# An antibody Fv against the strand and helix face of a ubiquitin-like domain

The binder covered a patch where β-strands meet a helix on a ubiquitin-like domain-containing protein from the mimosoid clade. This surface offered an exposed strand edge, hydrophobic side chains between strand and helix, and a largely charged rim. Nothing was measured in a lab: the structures and the effects of substitutions were all computed.

Target: MGEDEELALHSRSQSSETYRKQLALSPMDRVPEYPSIIVKVASQDGRKLSFRIKRDTELIKLLLVFCERKEVSYRYMRFLYHGRRIRGKQTPRHLNMKDGDEIDAMTEQGGGAPSSGCCS

Starting Fv: VH: EVQLVESGGGVVQPGRSLRLSCAASGFTFSDSYLHWVRQAPGKGPEWVAVISGRGGITHSADSVKGRFTISRDNSFNTLYLQMNSLGPEDTAVYYCARLPLGFMGVDPEDNKTFWGQGTLVTVSS VL: QSVLTQPPSVSGAPGQRVTISCTGSSSNMGPGSSVHWYQQLPGRAPKLLIFDDNERPSGVPDRFSGSKSGTSASLAITGLQTEDEAYYYCQSEDNELFGEVFGGGTKVTVL

Predicted starting complex, target first:
């Protein structure tokens, strides 16, 4: 599966570097990368919501659903992965997330926006 | 058990307005993204608009932008579509629907989708 | 015109396998996009058959299956039955339009 990542679970268009990589990526490395992972979003009250998301889907879609379920405004929340704020159009692939990884959901600490009430 | 019941359709002249309603029951209305989808006779479905569970996020198709407004009233579990400046191209059966998310929650309820039976809007002179 | 492209019709005898293609673009059928499939009987609302490319809702027989590769998806119906005669639609989200897009539909005829 050359440049197509769904098919790249299988192959790439290649030269002598490809041969070297194939030796390093022997049969176990040919196992298809699963396109989806489980991501948990942990709120400050200790509760977690779990979602199955494709590695190339923008995390904001998941985070907006989380906000709807928690009855909070996304704009007054910050979401951290390994202590770093998730930004913009980042995907699980961009952040190198693994199956079962967690995102921490926290209220914004001040700024120009009040807590959306429900973030507290 | 889940019901989505559309109403408000009818025959109207071009340039007029209609307001569609969709009464919902059997699921948690206030945290569901809900859609209007229309289907002209003999054609495939055409997405019209979406609204988030709390109503803070809306999007609509370019074909209806500026003319149609999606809204909801969570106290009455009702979704609305205000349709202004109707033309013959708006003739269709209008469905309210809960469509699949671009990802899947692990709660079985999160993966359920529903469509109403639709309400017919006919725009003719 | 539909954003996603489907053949207008396919046919098969009872017990046979039919497939329905759905082709889009990178903005609606790329690696991060999900494809959903619906069955529509005459006079009825669409009914979800397959979501997230290849998942079956509870109550949908396993003779319905889906797959996605590149910017194309496929619905397969094995063991074709007379009640499978219907219209079938694909759906996805378009990241540039910020909305849902549908195929024009495929009529399955059982011979």
């Amino acid at each position: 599966m050359g440049e197509d990542e769904e098919l790249a679970l299988h192959s790439r268009s290649q030269s002598s570097e490809t041969y070297r990589k194939q030796l390093a990526l022997s049969p176990m490395d040919r196992v298809p990368e699963y396109p989806s992972i489980i991501v948990k979003v942990a709120s400050q009250d200790g509760r977690k919501l779990s979602f199955r998301i494709k590695r190339d889907t923008e995390l904001i879609k998941l985070l907006l659903v989380f906000c709807e379920r928690k009855e909070v405004s996304y704009r007054y929340m910050r979401f951290l992965y390994h202590g770093r704020r998730i930004r913009g159009k980042q995907t699980p692939r961009h952040l190198n997330m693994k199956d079962g990884d967690e995102i921490d959901a926290m209220t914004e600490q001040g700024g120009g926006a009040p807590s959306s009430g429900c973030c507290s | 058990e889940v019901q989505l019941v559309e109403s408000g359709g009818g025959v109207v002249q071009p340039g007029r307005s209609l307001r569609l309603s969709c009464a919902a029951s059997g699921f948690t209305f206030s945290d569901s993204y809900l859609h209007w989808v229309r289907q002209a006779p003999g054609k495939g479905p055409e997405w019209v608009a979406v609204i988030s569970g709390r109503g803070g996020i809306t999007h609509s198709a370019d074909s209806v932008k500026g003319r149609f407004t999606i809204s909801r009233d969570n106290s009455f579990n009702t979704l609305y579509l205000q349709m202004n400046s109707l033309g013959p191209e708006d003739t269709a059966v209008y469905y309210c629907a809960r469509l699949p998310l671009g990802f899947m929650g692990v709660d079985p309820e999160d993966n359920k989708t529903f469509w109403g039976q639709g309400t017919l809007v006919t725009v003719s002179s | 015109q539909s954003v996603l492209t489907q053949p207008p019709s396919v046919s098969g005898a009872p017990g046979q396998r039919v497939t329905i293609s759905c082709t889009g673009s990178s903005s609606n059928m790329g690696p991060g996009s999900s494809v959903h499939w619906y069955q529509q009987l005459p006079g009825r609302a669409p009914k979800l058959l397959i979501f997230d490319d290849n998942e079956r809702p509870s109550g949908v027989p396993d003779r319905f299956s889906g797959s996605k590769s590149g910017t194309s998806a496929s619905l397969a119906i094995t063991g074709l039955q007379t009640e499978d005669e219907a219209y079938y639609y694909c759906q996805s989200e378009d990241n540039e339009l910020f909305g849902e897009v549908f195929g024009g539909g495929t009529k399955v005829t059982v011979l």

Binder residues carry H: or L: for the heavy or light chain, and target residues have no prefix. Numbering is sequential along each chain. Each step was built on and compared with the reference, the best design up to that point.

## CDR-H3 and the strand edge

With H:F103E + L:S34W, predicted binding weakened. H:F103, in CDR-H3, had nestled among F51, I53, K61, L62 and V65, while L:S34 in CDR-L1 only grazed K54. The variant could not be placed reliably on the target. A carboxylate would be costly to bury in that mostly hydrophobic pocket, though the bulky tryptophan may also have interfered.

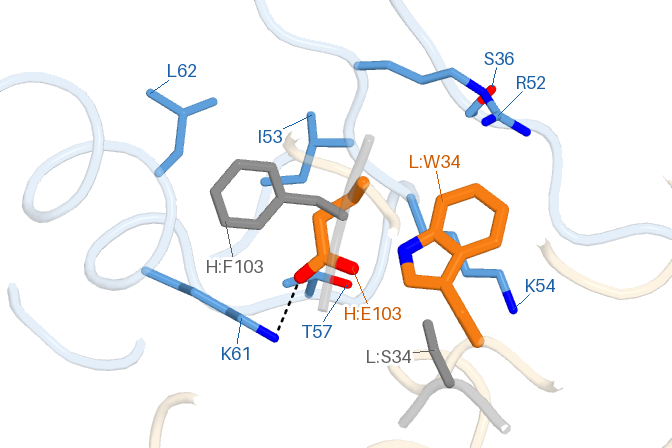
H:F103E + L:S34W near I53, K54, K61 and L62, with old side chains in gray, new ones in orange and target residues in blue. In every panel, a dashed line is a polar contact in that particular model; the description keeps to bonds found in a majority of the models.

Given H:F103P + H:D110Q, the binder was expected to bind far worse. Again no dependable complex emerged. Proline cannot reach as far as phenylalanine and constrains the backbone, while glutamine lacks the charge with which H:D110 had paired with R69. Either could have mattered.

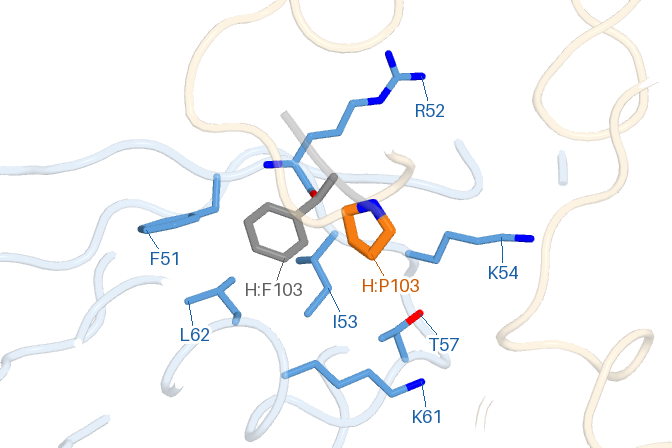
H:F103P with F51, I53, K61 and L62.

H:M104T + H:P108E made the modelled binding far better, and the variant became the reference. Like methionine, H:T104 lay against R52 and made a backbone-to-backbone hydrogen bond with it. Position H:108 had no persistent contact before or after. The binder resettled, and the backbone of H:D31 in CDR-H1 gained a hydrogen bond to R69. Threonine's preference for strands, or release of the proline constraint, may have helped, but the contacts explained little of so large a gain.

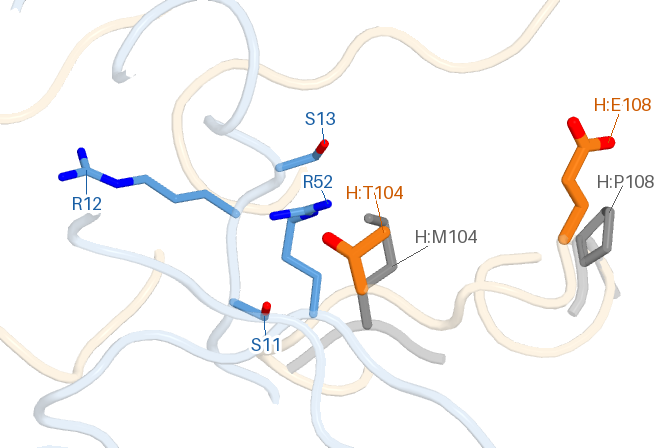
H:M104T + H:P108E near R52, with the old binder laid onto the new pose.

## CDR-H2 and the helix

H:S52G came out as probably indistinguishable from the reference, which was kept. Serine and glycine both only skimmed E68 on the helix. Although the binder moved, the hydroxyl seemed to contribute little at this stage.

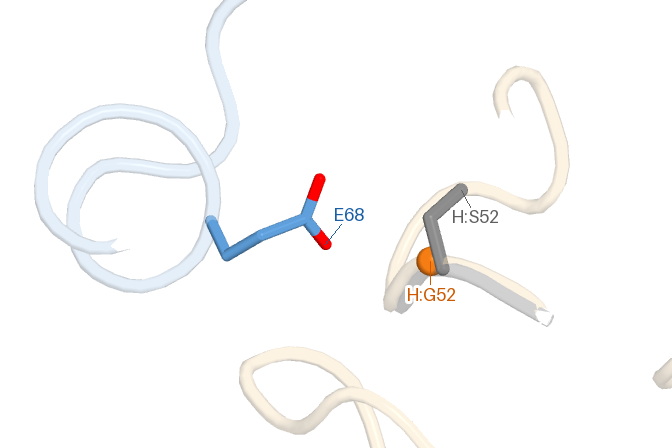
H:S52G beside E68.

I'd call H:P100R + H:L101I a predicted loss for binding. Neither proline nor arginine at H:100 held a target contact, but H:L101 had rested against V65 and isoleucine did not. As the binder shifted, H:D31 lost its hold on R69. Replacing the proline or branching the neighboring side chain may have reshaped this part of CDR-H3.

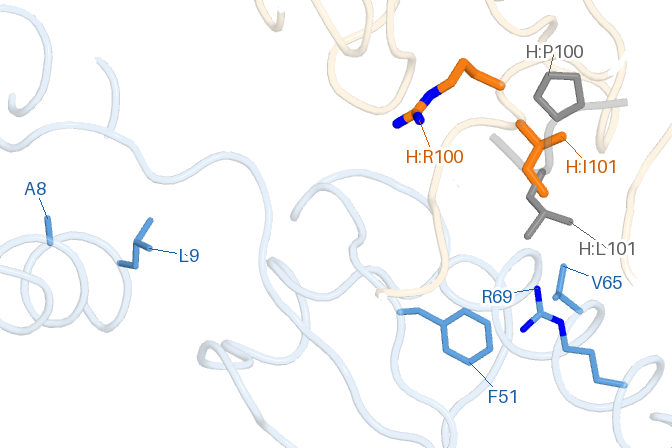
H:P100R + H:L101I with F51, V65 and R69.

With H:G102A + H:F103W, computed binding fell sharply. Alanine brushed I53, T57 and K61, where glycine had made no lasting contact. Tryptophan kept only F51 and V65 of the phenylalanine's partners. CDR-H2 gained contacts with E68, but H:D31 let go of R69. The larger ring may have fitted poorly, or the added methyl may have kept the loop from seating.

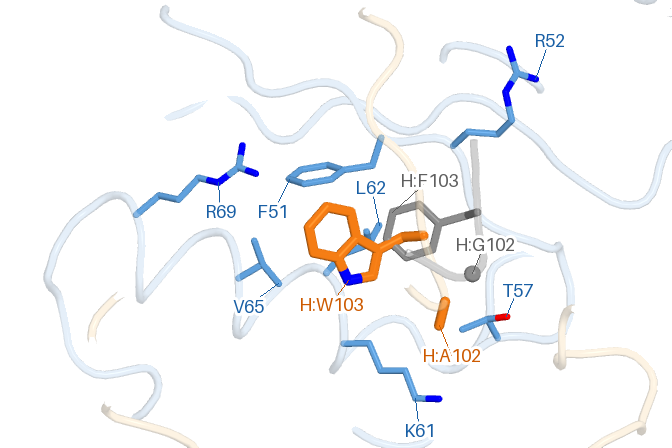
H:G102A + H:F103W with F51, K61, L62 and V65, the old binder laid onto the new pose.

## The charged rim and the supporting loops

Once given H:D31Q + L:S34H, the Fv looked likely to bind far worse. Glutamine still touched R69 but lost the backbone hydrogen bond. Histidine leaned against K54 and hydrogen-bonded to T57, doing more than serine had. Elsewhere, however, the H:D110 salt bridge to R69 and the H:L101 contact with V65 disappeared. The new light-chain contacts may have come at the expense of the grip on the helix.

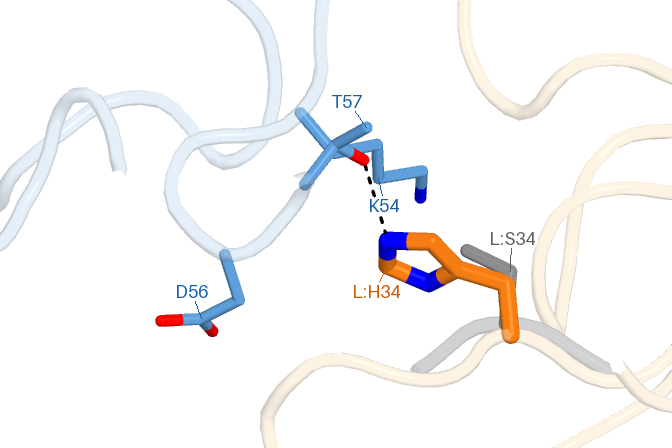
L:S34H with K54, D56 and T57, the old binder laid onto the new pose.

H:T104Q + H:D110E made the binder a far poorer one in the prediction. Glutamine preserved the backbone bond to R52 but no longer nestled against it. H:D110 had touched F51 and paired with R69, whereas glutamate did neither, and H:D31 also lost its hydrogen bond to R69. Keeping the negative charge did not keep the salt bridge, perhaps because the longer side chain misplaced it.

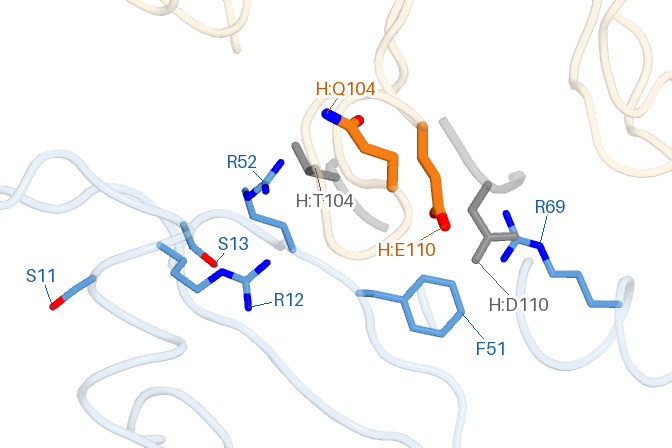
H:T104Q + H:D110E with F51, R52 and R69.

L:S92L registered as probably looser than the reference. This CDR-L3 position made no sustained target contact with either side chain. Yet the binder moved: H:D31 left R69, H:Y33 traded E68 for V65, and H:S52 engaged E68. The effect was presumably indirect, with the larger leucine disturbing how the loops sat together.

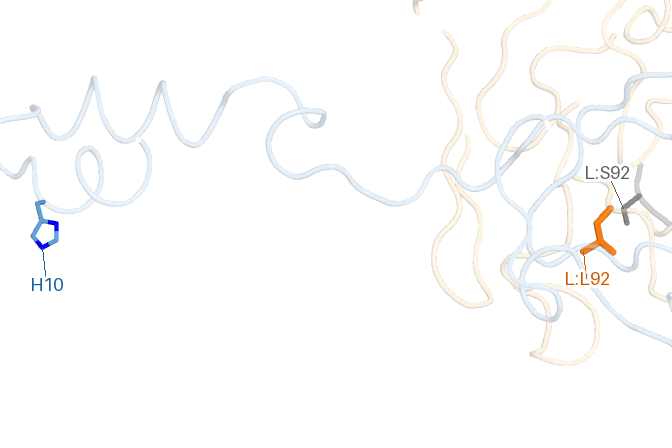
L:S92L with the target's histidine 10.

## The groove between strand and helix, and the loops around it

I'd count H:G105H as a large predicted loss. Glycine had lightly touched S50 and F51, while histidine pressed against L49 and F51. Despite that added contact, the backbone hydrogen bonds from H:D31 to R69 and H:G53 to E68 were lost. The flat, polar ring may have been accommodated only by displacing the binder along the helix.

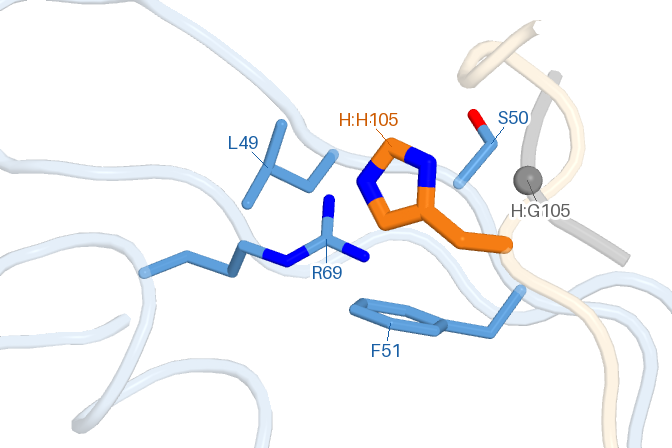
H:G105H with L49, S50, F51 and R69.

With H:V50I, modelled binding weakened greatly. Neither residue at this CDR-H2 position had a stable target contact. The rearrangement resembled that with L:S92L, as H:D31 left R69 and H:Y33 moved from E68 to V65. An extra carbon may have perturbed packing within the Fv, though the contacts did not account for the size of the drop.

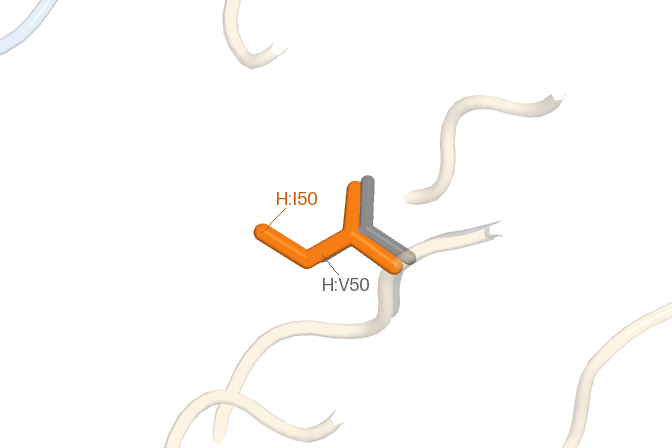
H:V50I, with the old binder laid onto the new pose and no target residue close enough to be drawn.

Given H:G105I + H:V106L, the binder was expected to bind better, and this became the reference. H:I105 spanned F51 and V65, linking strand and helix. H:L106 kept the valine's contact and backbone bond with S50 while also reaching I38, F51 and R52. H:L101 left V65, and R69 exchanged its salt bridge with H:D110 for one with H:D31.

Broader hydrophobic coverage plausibly explained the gain, although neither substitution was tested alone. Set beside the histidine result, it suggested that H:105 had room for a side chain of suitable shape and polarity.

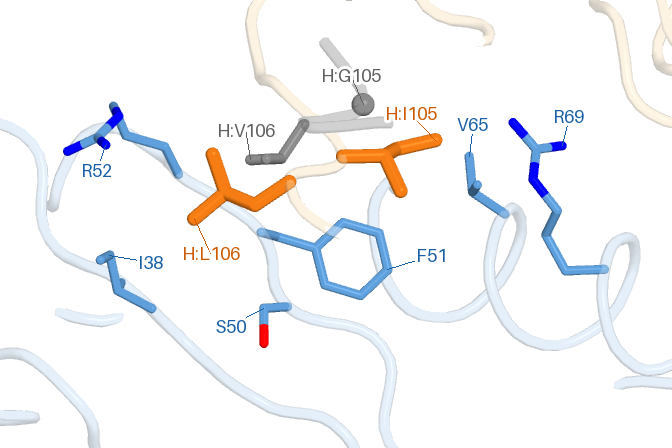
H:G105I + H:V106L with I38, S50, F51, R52, V65 and R69.

H:E108D improved predicted binding and was carried forward as the new reference. By then H:E108 had come to lie against R69 and form a salt bridge with it. Aspartate kept the bridge without the additional packing. The shorter side chain may have held the charge in place with less flexibility to give up.

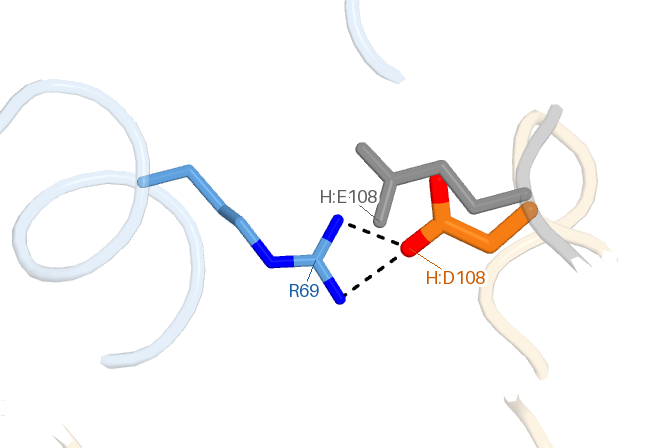
H:E108D beside R69, with the old binder laid onto the new pose.

## The central pocket and the light-chain edge

H:F103D + L:E55M stood out as probably far looser than the reference. No trustworthy arrangement of the complex was found. L:E55 in CDR-L2 had held no target contact, so placing a short, charged side chain in the phenylalanine's pocket was the likelier cause.

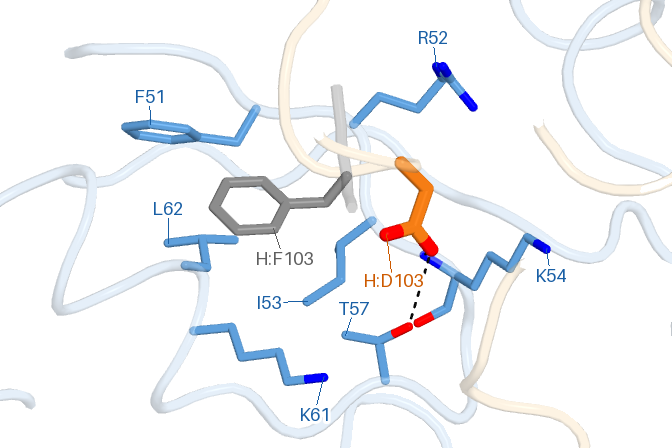
H:F103D with F51, I53, K61 and L62.

I'd call H:L106F + L:D53G a heavy loss in computed binding. Phenylalanine kept I38 and the backbone bond to S50, but touched R52 instead of F51. Glycine removed the salt bridge from L:D53 in CDR-L2 to K54, and L:P31 lost contact with Y34. H:D107 gained a salt bridge to R69 while giving up a hydrogen bond to S50. A loosened light-chain edge, a poorly fitting ring, or both could have been responsible.

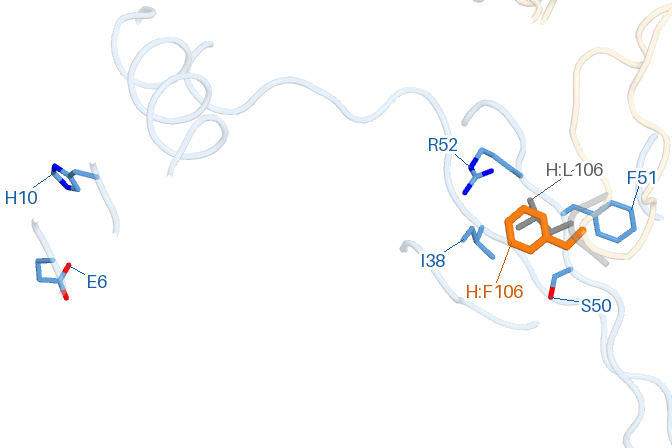
H:L106F with I38, S50, F51 and R52.

With H:F103S + L:N95E, predicted binding dropped steeply, and the model could not position the binder with confidence. L:N95 in CDR-L3 had hydrogen-bonded to K61. Glutamate might in principle pair with that lysine, but serine would leave the adjoining hydrophobic pocket largely empty.

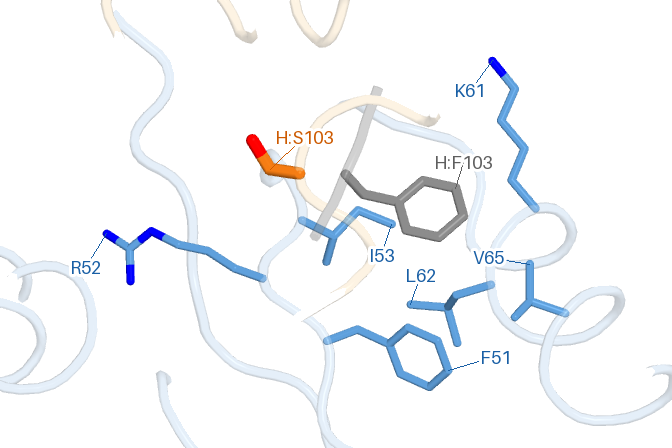
H:F103S with F51, I53, K61, L62 and V65, the variant laid onto the earlier design's pose.

## What this surface wants

The best design carried H:M104T + H:G105I + H:V106L + H:P108D. It had a confidently modelled interface and was predicted to bind far better than the starting Fv.

Final design: VH: EVQLVESGGGVVQPGRSLRLSCAASGFTFSDSYLHWVRQAPGKGPEWVAVISGRGGITHSADSVKGRFTISRDNSFNTLYLQMNSLGPEDTAVYYCARLPLGFTILDDEDNKTFWGQGTLVTVSS VL: QSVLTQPPSVSGAPGQRVTISCTGSSSNMGPGSSVHWYQQLPGRAPKLLIFDDNERPSGVPDRFSGSKSGTSASLAITGLQTEDEAYYYCQSEDNELFGEVFGGGTKVTVL

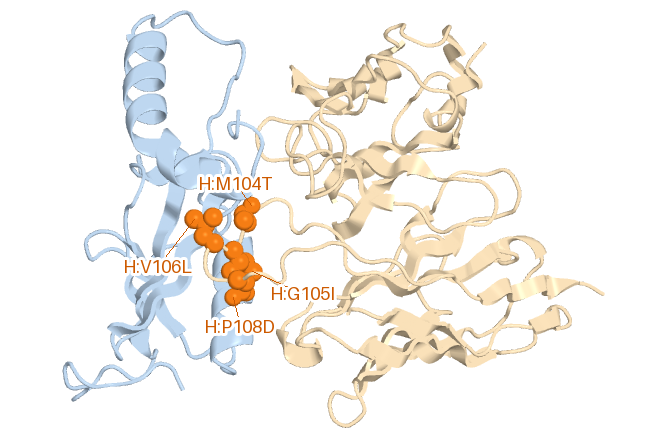
The final complex, with the target in pale blue, the binder in pale orange and side chains that differ from the start as orange spheres.

The predictions favored a hydrophobic CDR-H3 core, with phenylalanine at H:103 among F51, I53, K61, L62 and V65. Every variant replacing it fared worse, although each also carried a second substitution. Beside it, they favored threonine at H:104 and the aliphatic pair H:I105 and H:L106, covering F51, V65 and I38 while the loop's backbone bonded to R52 and S50.

At the rim, they favored short acidic side chains, with H:D31 and H:D108 engaging R69 and L:D53 engaging K54. Hydrogen bonds from CDR-H2 to E68, CDR-L1 to K54 and T57, and L:N95 to K61 completed the interface.

They argued against polar, charged or differently sized residues in the central pocket, histidine at H:105, and extra bulk at H:50 or L:92, even though neither of those two positions held a target contact. Added contacts often accompanied weaker predicted binding when the grip on R69 slipped, so a new contact was best judged together with what it displaced.